The binder covered an exposed β-strand and the neighbouring helices and loops of an NAD(P)H-dependent oxidoreductase from Streptomyces. This surface ran from a largely hydrophobic patch at one end of the strand to an arginine-bearing loop at the other. All complexes were computer models, so every binding outcome is a prediction rather than a measurement.

Target sequence, possibly a single domain of the enzyme: MLGSAREGGVTESLARRAAEGLPAGAECSWHQLSGLRFSGESASGAEGDEEACLKATLEHSDIVIVSPLYWYSVSAQTKLYLDHWATWMMRPDLRFRDRMRGKTLWAVSTFARGGAQDAEPLVGMLQRTARYLDMTWGGALLHRARSNGHLADPDARLHAESFFAAAPESP

Starting minibinder, 75 residues: MKLKEAIEEAKEIHEEYKKKGDAAMIDIDFEEDENGEKRVGLSAYYFINPKSPEKIRKAFEELLEELEKIEKEES

Predicted complex (target, then binder):
Amino acid sequence: MLGSAREGGVTESLARRAAEGLPAGAECSWHQLSGLRFSGESASGAEGDEEACLKATLEHSDIVIVSPLYWYSVSAQTKLYLDHWATWMMRPDLRFRDRMRGKTLWAVSTFARGGAQDAEPLVGMLQRTARYLDMTWGGALLHRARSNGHLADPDARLHAESFFAAAPESP
Amino acid sequence: MKLKEAIEEAKEIHEEYKKKGDAAMIDIDFEEDENGEKRVGLSAYYFINPKSPEKIRKAFEELLEELEKIEKEES
């Protein structure tokens, strides 16, 4: 799930680089959360956006939260998506809690200033969310901007492809 | 910042995350400021609970060795 307000951002680029390490049979679907409407009781098109996110959430074994670090946490749009997990838990027909059990939750985030400790609330919130639903916490990939204030291009000697991969013998 | 300072910061990052059971990596860009002085831009990547931390750590150590060779040749 991509929680950036902007397509093609640095956080999305980092997540896509990490996904290159997935095994050849892995199926990824990318869902941009910016611009989606989740207030889904009206007959408007917002029901379609919410239904697509719900379907993707339930149909995948792994959920990756991709969001810049905004005020030590995920973006507002990402938080709105996560808040809908509570709404979906209240619908007995979905069996949301049962279907989330055993899935793995991961995070990818970027920040311009400070240290990795500033992301601890983001990580802690997601870890607690995973624990509550009997999910596995997979881990986080965090990127700090360059020391001179420039955002680094994530394509160099990053080795992000090793983030999701199990430790096989192959490089 | 100067290359020597970046190497020192990179080593601290590597050891900190290794102690935690995590991993880190850096990227370095070589630059020149408005006064013609050589500088580097340092960015960092932190891998919390990674699946393959030893691969990342080995790559970081190899990068540090390369940077130390460059710094030594410039001194």
């Amino acid at each position: 799930m991509l929680g950036s307000a902007r397509e093609g951002g640095v956080t999305e680029s980092l997540a896509r680089r990490a996904a290159e390490g997935l095994p050849a049979g892995a199926e990824c679907s990318w869902h941009q959360l910016s611009g989606l409407r989740f207030s889904g009781e009206s007959a408007s098109g917002a029901e379609g956006d919410e239904e697509a996110c719900l379907k993707a959430t339930l149909e995948h074994s792994d959920i990756v939260i991709v969001s810049p670090l905004y005020w030590y946490s995920v973006s507002a749009q990402t938080k709105l998506y996560l808040d809908h997990w509570a709404t979906w838990m209240m619908r007995p027909d979905l069996r949301f809690r049962d279907r989330m059990r055993g899935k793995t939750l991961w995070a990818v985030s970027t920040f311009a200033r400070g240290g990795a400790q500033d992301a601890e609330p983001l990580v802690g919130m997601l870890q607690r969310t995973a624990r509550y639903l009997d999910m596995t916490w997979g881990g986080a990939l965090l990127h700090r901007a360059r020391s001179n204030g420039h955002l680094a291009d994530p394509d160099a000697r990053l080795h992000a492809e090793s983030f999701f991969a199990a430790a096989p013998e192959s490089p | 910042m100067k290359l020597k300072e970046a190497i020192e910061e990179a080593k601290e990052i590597h050891e900190e995350y290794k102690k935690k059971g995590d991993a880190a990596m850096i990227d370095i860009d070589f630059e020149e400021d408005e006064n013609g002085e050589k500088r580097v831009g340092l960015s960092a990547y932190y891998f919390i609970n990674p699946k393959s931390p030893e691969k990342i750590r080995k790559a970081f150590e190899e990068l540090l060795e390369e940077l130390e060779k460059i710094e030594k040749e410039e001194s």

In the starting model, the binder's second strand paired with the target through backbone hydrogen bonds, from Leu42, Ala44, Tyr46 and Ile48 to the target's Ser147, Arg144, Leu142 and Ala140, respectively. Each design added substitutions to the running best, initially this starting binder, and was compared with it.

## Design 1

A59E/E62S was predicted to leave binding about the same. Both positions lay in the binder's second helix. Ala59 had rested against the target's His159, whereas Glu59 only grazed it, and position 62 had no lasting target contact as either glutamate or serine. The binder's Tyr17 gained contact with the target's Ala116. These peripheral changes seemed to matter little, and the starting binder remained the running best.

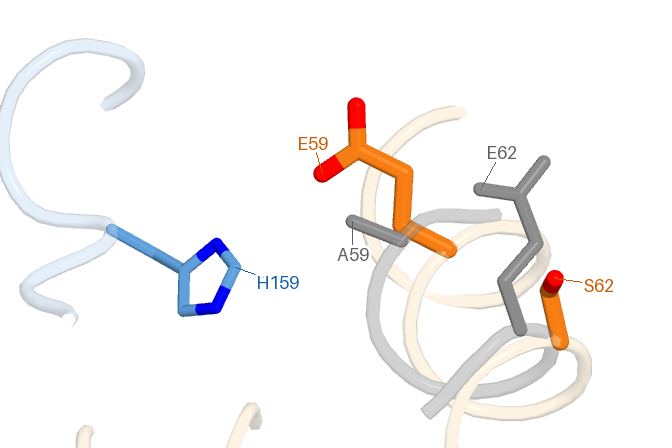
A59E/E62S near the target's His159, with old side chains in gray, new ones in orange and target residues in blue. Dashes in these pictures mark polar contacts in a single prediction; the text counts only contacts that most of the models share.

## Design 2

D29Y/G41D was predicted to improve binding. In the binder's first strand, Tyr29 lay against the target's Arg146, replacing the salt bridge made by Asp29. In the second strand, Gly41 had scarcely reached the target, but Asp41 formed a salt bridge with Arg146 and hydrogen bonded to the side chain and backbone of the target's Ser147. Elsewhere, the binder's Asp27 gained a hydrogen bond to the target's His159.

The acid had in effect moved to a site where it could engage both arginine and serine, leaving an aromatic ring to cover the arginine. This plausibly explained the gain, although neither substitution was tested alone. The design became the running best.

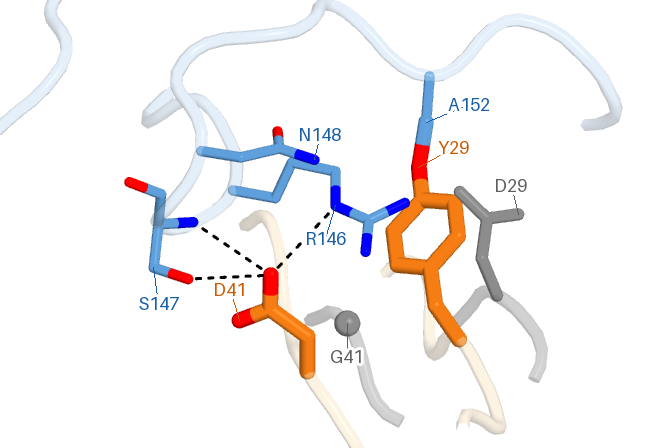
D29Y/G41D beside the target's Arg146, Ser147 and Asn148.

## Design 3

With F47L/I48M, the binder was predicted to bind more weakly. In the pairing strand, Leu47 kept the contacts of Phe47 with the target's Leu141 and Phe163 but no longer reached His159, which also lost its hydrogen bond to the binder's Asp27. Met48 preserved the interactions of Ile48 and additionally touched the target's Val123. The smaller leucine may have filled its site less well, or the flexible methionine may have supported the strand less well than β-branched isoleucine. Neither was kept.

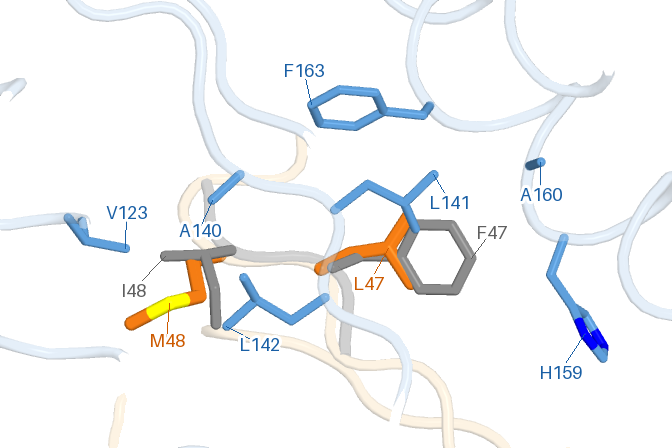
F47L/I48M among the target's Val123, Ala140, Leu141, Leu142, His159 and Phe163.

## Design 4

I48Q/K51D was predicted to impair binding severely, and no reliable placement of the binder emerged. Ile48 had sat against the target's Ala140 and Leu142, a nonpolar setting where a glutamine amide would probably lack hydrogen-bonding partners. Lys51, in the loop after the pairing strand, had touched the target's Ala166, and aspartate both shortened this side chain and reversed its charge. Design 2 remained the running best.

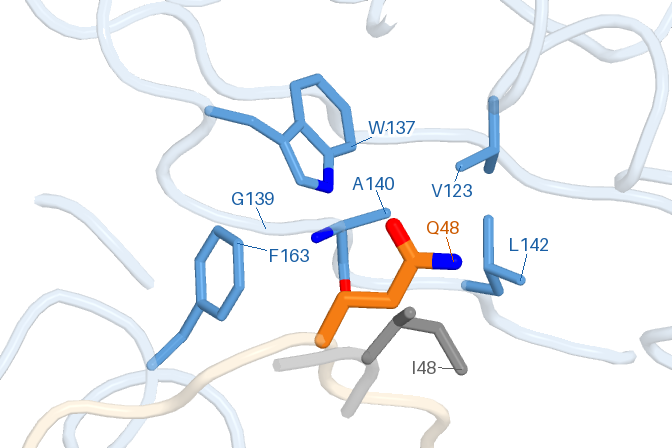
I48Q superimposed on the earlier design's pose, near the target's Val123, Trp137, Ala140 and Leu142.

## Design 5

Much weaker binding was predicted for D41G/Y45V/I48M. The complex could not be modelled with confidence, so only the former contacts offered an explanation. Glycine removed the carboxylate with which Asp41 had held the target's Arg146 and Ser147, and valine was probably too short to replace Tyr45 against the target's His143, Ala156 and His159. With Ile48 also changed, the loss could not be assigned to one site in the pairing strand. The design was discarded.

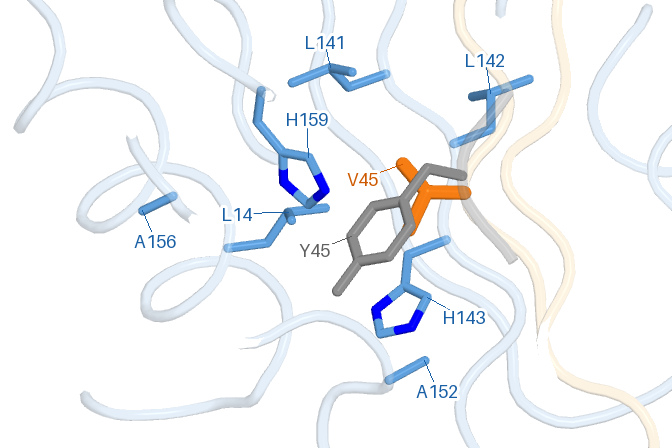
Y45V with the target's Leu14, His143, Ala156 and His159.

## Design 6

The P50N/S52N/L63K variant was predicted to bind more tightly. None of the original residues had made a persistent target contact in the running best. In the binder's loop, Asn50 now brushed the target's Ser162, Phe163 and Ala166, and Asn52 settled against Ala166. In the second helix, Lys63 formed a salt bridge with the target's Asp155. The binder's Asn49 shifted its hydrogen bond from the backbone of the target's Trp137 to the side chain, while Ile48 lost its packing against the target's Ala140.

The added charge pair or a better-fitting loop could have accounted for the gain. All three substitutions were carried forward in the new running best.

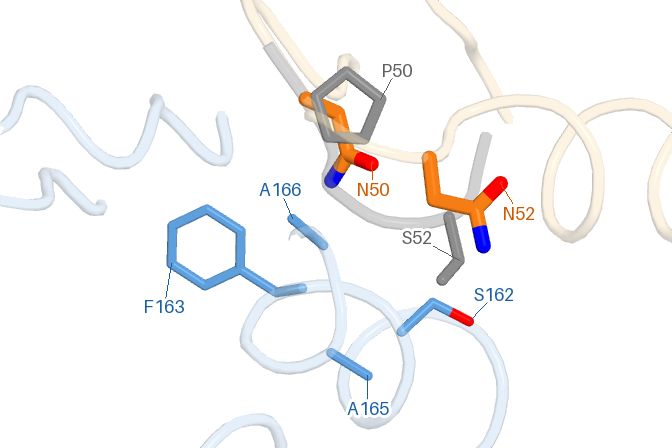
P50N/S52N beside the target's Ser162, Phe163 and Ala166.

## Design 7

M25L/Y29E was predicted to bind far more weakly. In the binder's first strand, Leu25 touched the target's His159 as methionine had, while Glu29 traded the tyrosine's packing on the target's Arg146 for a salt bridge. The binder's Asp27 also paired with Arg146, but Glu31 lost its own bridge to that arginine, and both Asp27 and Tyr45 lost contact with His159. Another acid near the binder's Asp27, Glu31 and Asp41 may have crowded negative charge around one arginine. Design 6 stayed the running best.

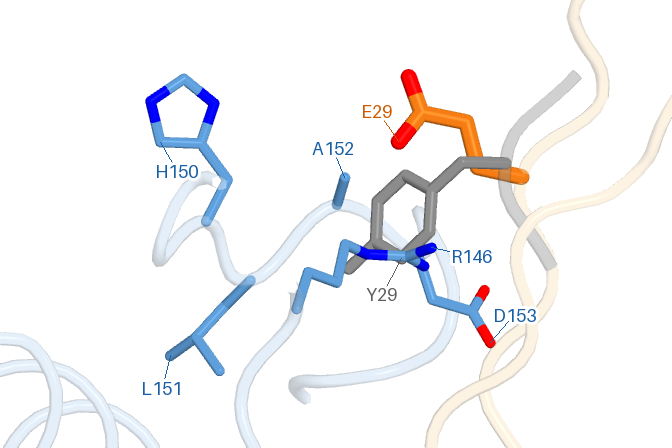
Y29E near the target's Arg146, His150 and Asp153.

## Design 8

For Y29D/Y45V/Y46I, the prediction was a severe impairment of binding, with no dependable model of the complex. The binder's Tyr29 had covered the target's Arg146, Tyr45 had contacted Leu14, His143 and His159, and Tyr46 had contacted Phe111, Ala116 and Leu142. Valine and isoleucine suit β-strands but probably could not span the surfaces reached by the rings, and Asp29 again added to the acidic cluster. The substitutions were dropped.

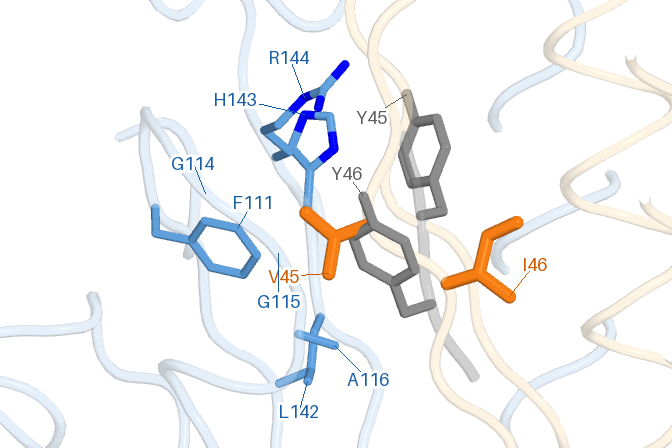
Y45V/Y46I overlaid on the earlier design's pose, with the target's Phe111, Ala116, Leu142 and His143.

## Design 9

M25H/Y45F/K51F was predicted to bind much more weakly, and its position on the target was uncertain. The binder's Met25 and Tyr45 had both touched the target's His159, and Lys51 had touched Ala166. Histidine made position 25 more polar, Phe45 lacked the tyrosine hydroxyl, and Phe51 put a bulky hydrophobic group in the loop. The earlier contacts did not reveal which change mattered, and none was retained.

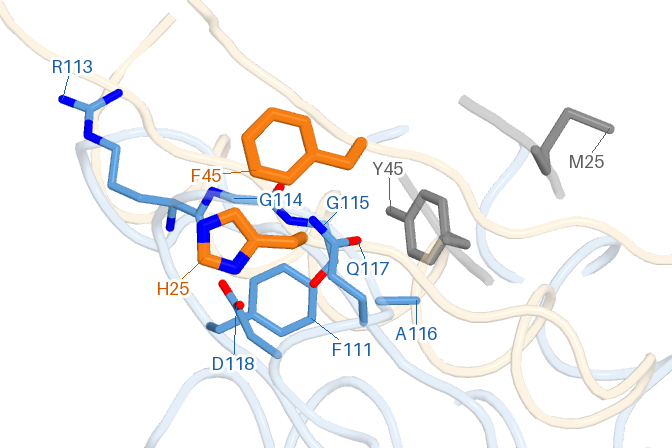
M25H/Y45F placed on the earlier design's pose, with target residues including Phe111, Arg113 and Ala116.

## Design 10

A large loss of binding was predicted for E9R/N49S. Glu9, in the binder's first helix, had formed a salt bridge with the target's Arg144, whereas Arg9 made no stable contact and was presumably repelled. The backbone hydrogen bond between the binder's Ala44 and Arg144 also disappeared.

In the binder's loop, Asn49 had hydrogen bonded to the target's Gln127 and Trp137 and leaned on the latter, but the shorter Ser49 made only a backbone hydrogen bond with Trp137. New contacts between the binder's Lys51 and the target's Gly138 apparently did not compensate. The running best was unchanged.

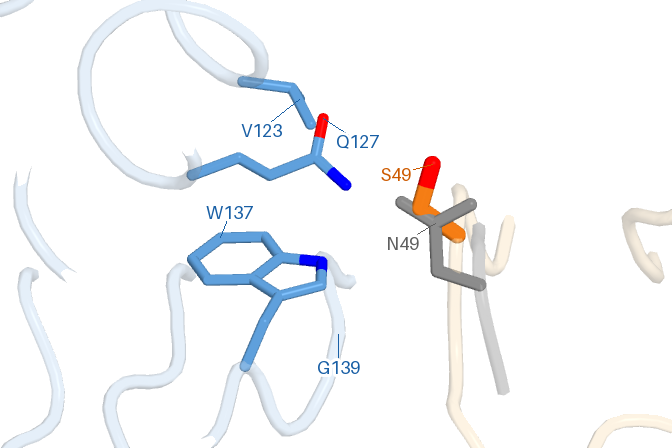
N49S beside the target's Gln127 and Trp137.

## Design 11

Y46Q/F47K/A59V was predicted to impair binding greatly and gave no trustworthy binding mode. Tyr46 and Phe47 projected from opposite faces of the binder's pairing strand, the former toward the target's Phe111, Ala116 and Leu142, the latter toward Leu141, His159 and Phe163. Glutamine and lysine would have brought an amide and a charge to these mostly nonpolar sites. That seemed a likelier cause than the change at Ala59, which had no regular target contact. The design was not kept.

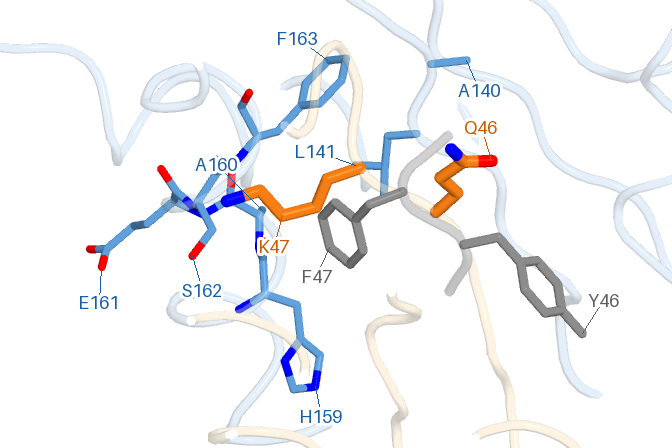
Y46Q/F47K superimposed on the earlier design's pose, near the target's Leu141, His159 and Phe163.

## Design 12

Y17A/M25L was predicted to bind more tightly. Tyr17, in the binder's first helix, had touched the target's Ala116 and hydrogen bonded to its backbone, and Ala17 gave up both interactions. Leu25 maintained the contact with the target's His159. Meanwhile, the binder's Lys20 gained a salt bridge with the target's Glu120, and Ile48 again packed against the target's Ala140.

Removing the large ring may have let the helix settle more favorably, although the contribution of Leu25 could not be separated. Its presence here also suggested that Glu29 had been the main liability in design 7. This design became the running best.

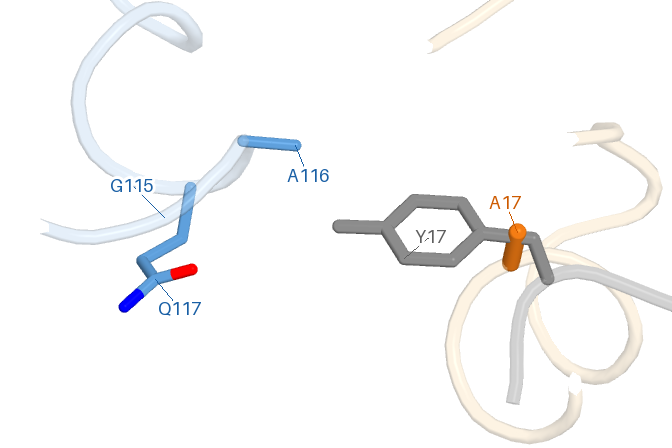
Y17A next to the target's Gly115, Ala116 and Gln117.

## Design 13

The Y46S/K55N/I56Y variant was predicted to bind far more weakly, and modelling did not settle on a credible complex. Serine was probably too small and polar to replace the binder's Tyr46 against the target's Phe111, Ala116 and Leu142. Lys55 and Ile56, in the second helix, had made no sustained target contacts, but replacing them could have disturbed the binder's own fold. Design 12 remained the running best.

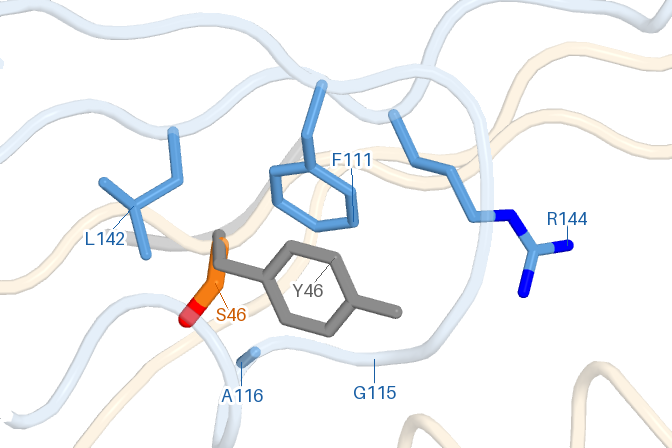
Y46S overlaid on the earlier design's pose, with the target's Phe111, Ala116 and Leu142.

## Design 14

A44D/N52F was predicted to impair binding markedly. In the pairing strand, Asp44 kept the backbone hydrogen bond to the target's Arg144 and added salt bridges with Arg144 and Arg146. However, the binder's Glu9 switched from Arg144 to Arg146, and Tyr29 and Glu31 lost their interactions with Arg146. In the loop, Phe52 lay against the target's Ala166 and Ala167, where Asn52 had only skimmed Ala166.

The new acid appeared to displace established partners of the arginines, and aspartate is also a poor strand former, though a cost from Phe52 could not be excluded. Both substitutions were discarded.

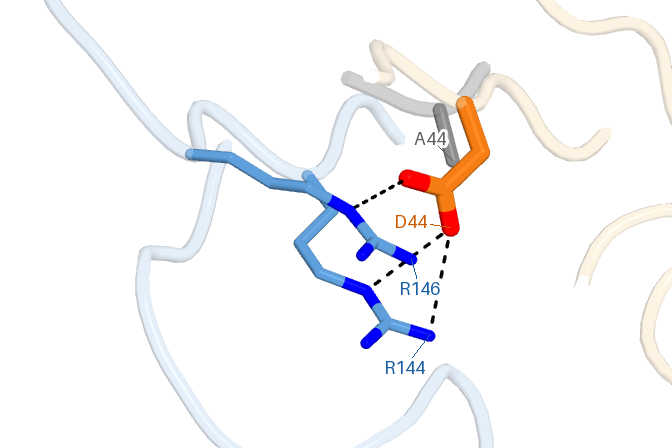
A44D with the target's Arg144 and Arg146.

## Design 15

With L25K/A44S/Y46M, much weaker binding was predicted. The binder's Lys25 still touched the target's His159, and Ser44 and Met46 preserved the backbone pairing. Met46 contacted the target's Ala116 and Leu142 but, unlike tyrosine, missed Phe111. Losing this aromatic contact was a plausible cause, in keeping with the other replacements of Tyr46, although the added polarity at positions 25 and 44 may have contributed. The substitutions were not adopted.

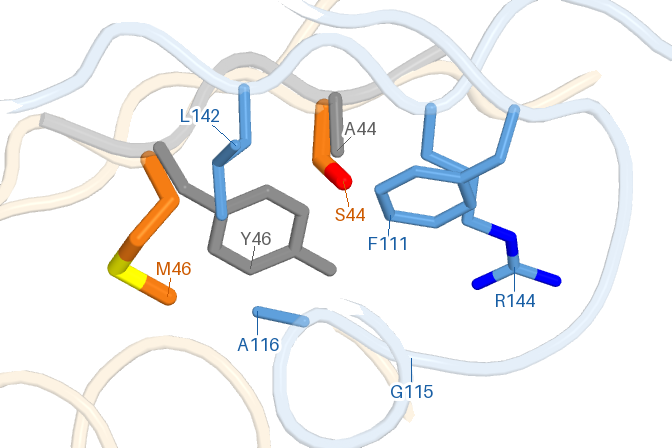
A44S/Y46M near the target's Phe111, Ala116, Leu142 and Arg144.

## The overall best design

Design 12 was the best overall, carrying Y17A/M25L/D29Y/G41D/P50N/S52N/L63K. It was predicted to bind far more tightly than the starting binder, and its interface was modelled with confidence.

Final sequence: MKLKEAIEEAKEIHEEAKKKGDAALIDIYFEEDENGEKRVDLSAYYFINNKNPEKIRKAFEEKLEELEKIEKEES

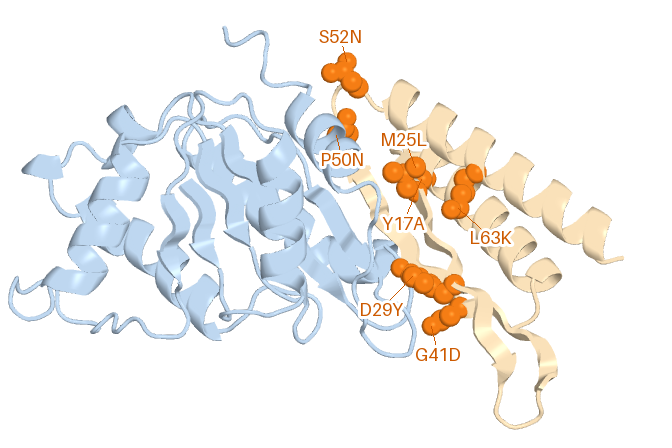
The final complex, with the target in pale blue, the binder in pale orange and side chains that differ from the start as orange spheres.

## What the predictions favored

The predictions favored a binder strand paired with the target's Ala140 to Arg144 and lined with large aromatic or hydrophobic side chains. The binder's Tyr45 met the target's His143 and His159, Tyr46 met Phe111, Ala116 and Leu142, Phe47 met Leu141 and Phe163, and Ile48 met Val123, Ala140 and Leu142. Every design that altered one of these four binder residues was predicted to bind more weakly, although each carried more than one substitution.

Around this core, the preferred binder had Glu9 opposite the target's Arg144, a small Ala44, and Tyr29, Glu31 and Asp41 around the target's Arg146, with Asp41 also engaging Ser147. At the margins, the models favored Asn49 against the target's Trp137, Leu25 against His159, and a small residue at position 17, with Lys20 reaching the target's Glu120. The loop and helix substitutions of design 6 were favored as a group, but their contacts were not prominent in the final model.

The changes to avoid, on these predictions, were smaller or polar replacements in the hydrophobic strand, a positive charge at binder position 9, and additional acids at positions 29 or 44, where new salt bridges came at the expense of existing contacts.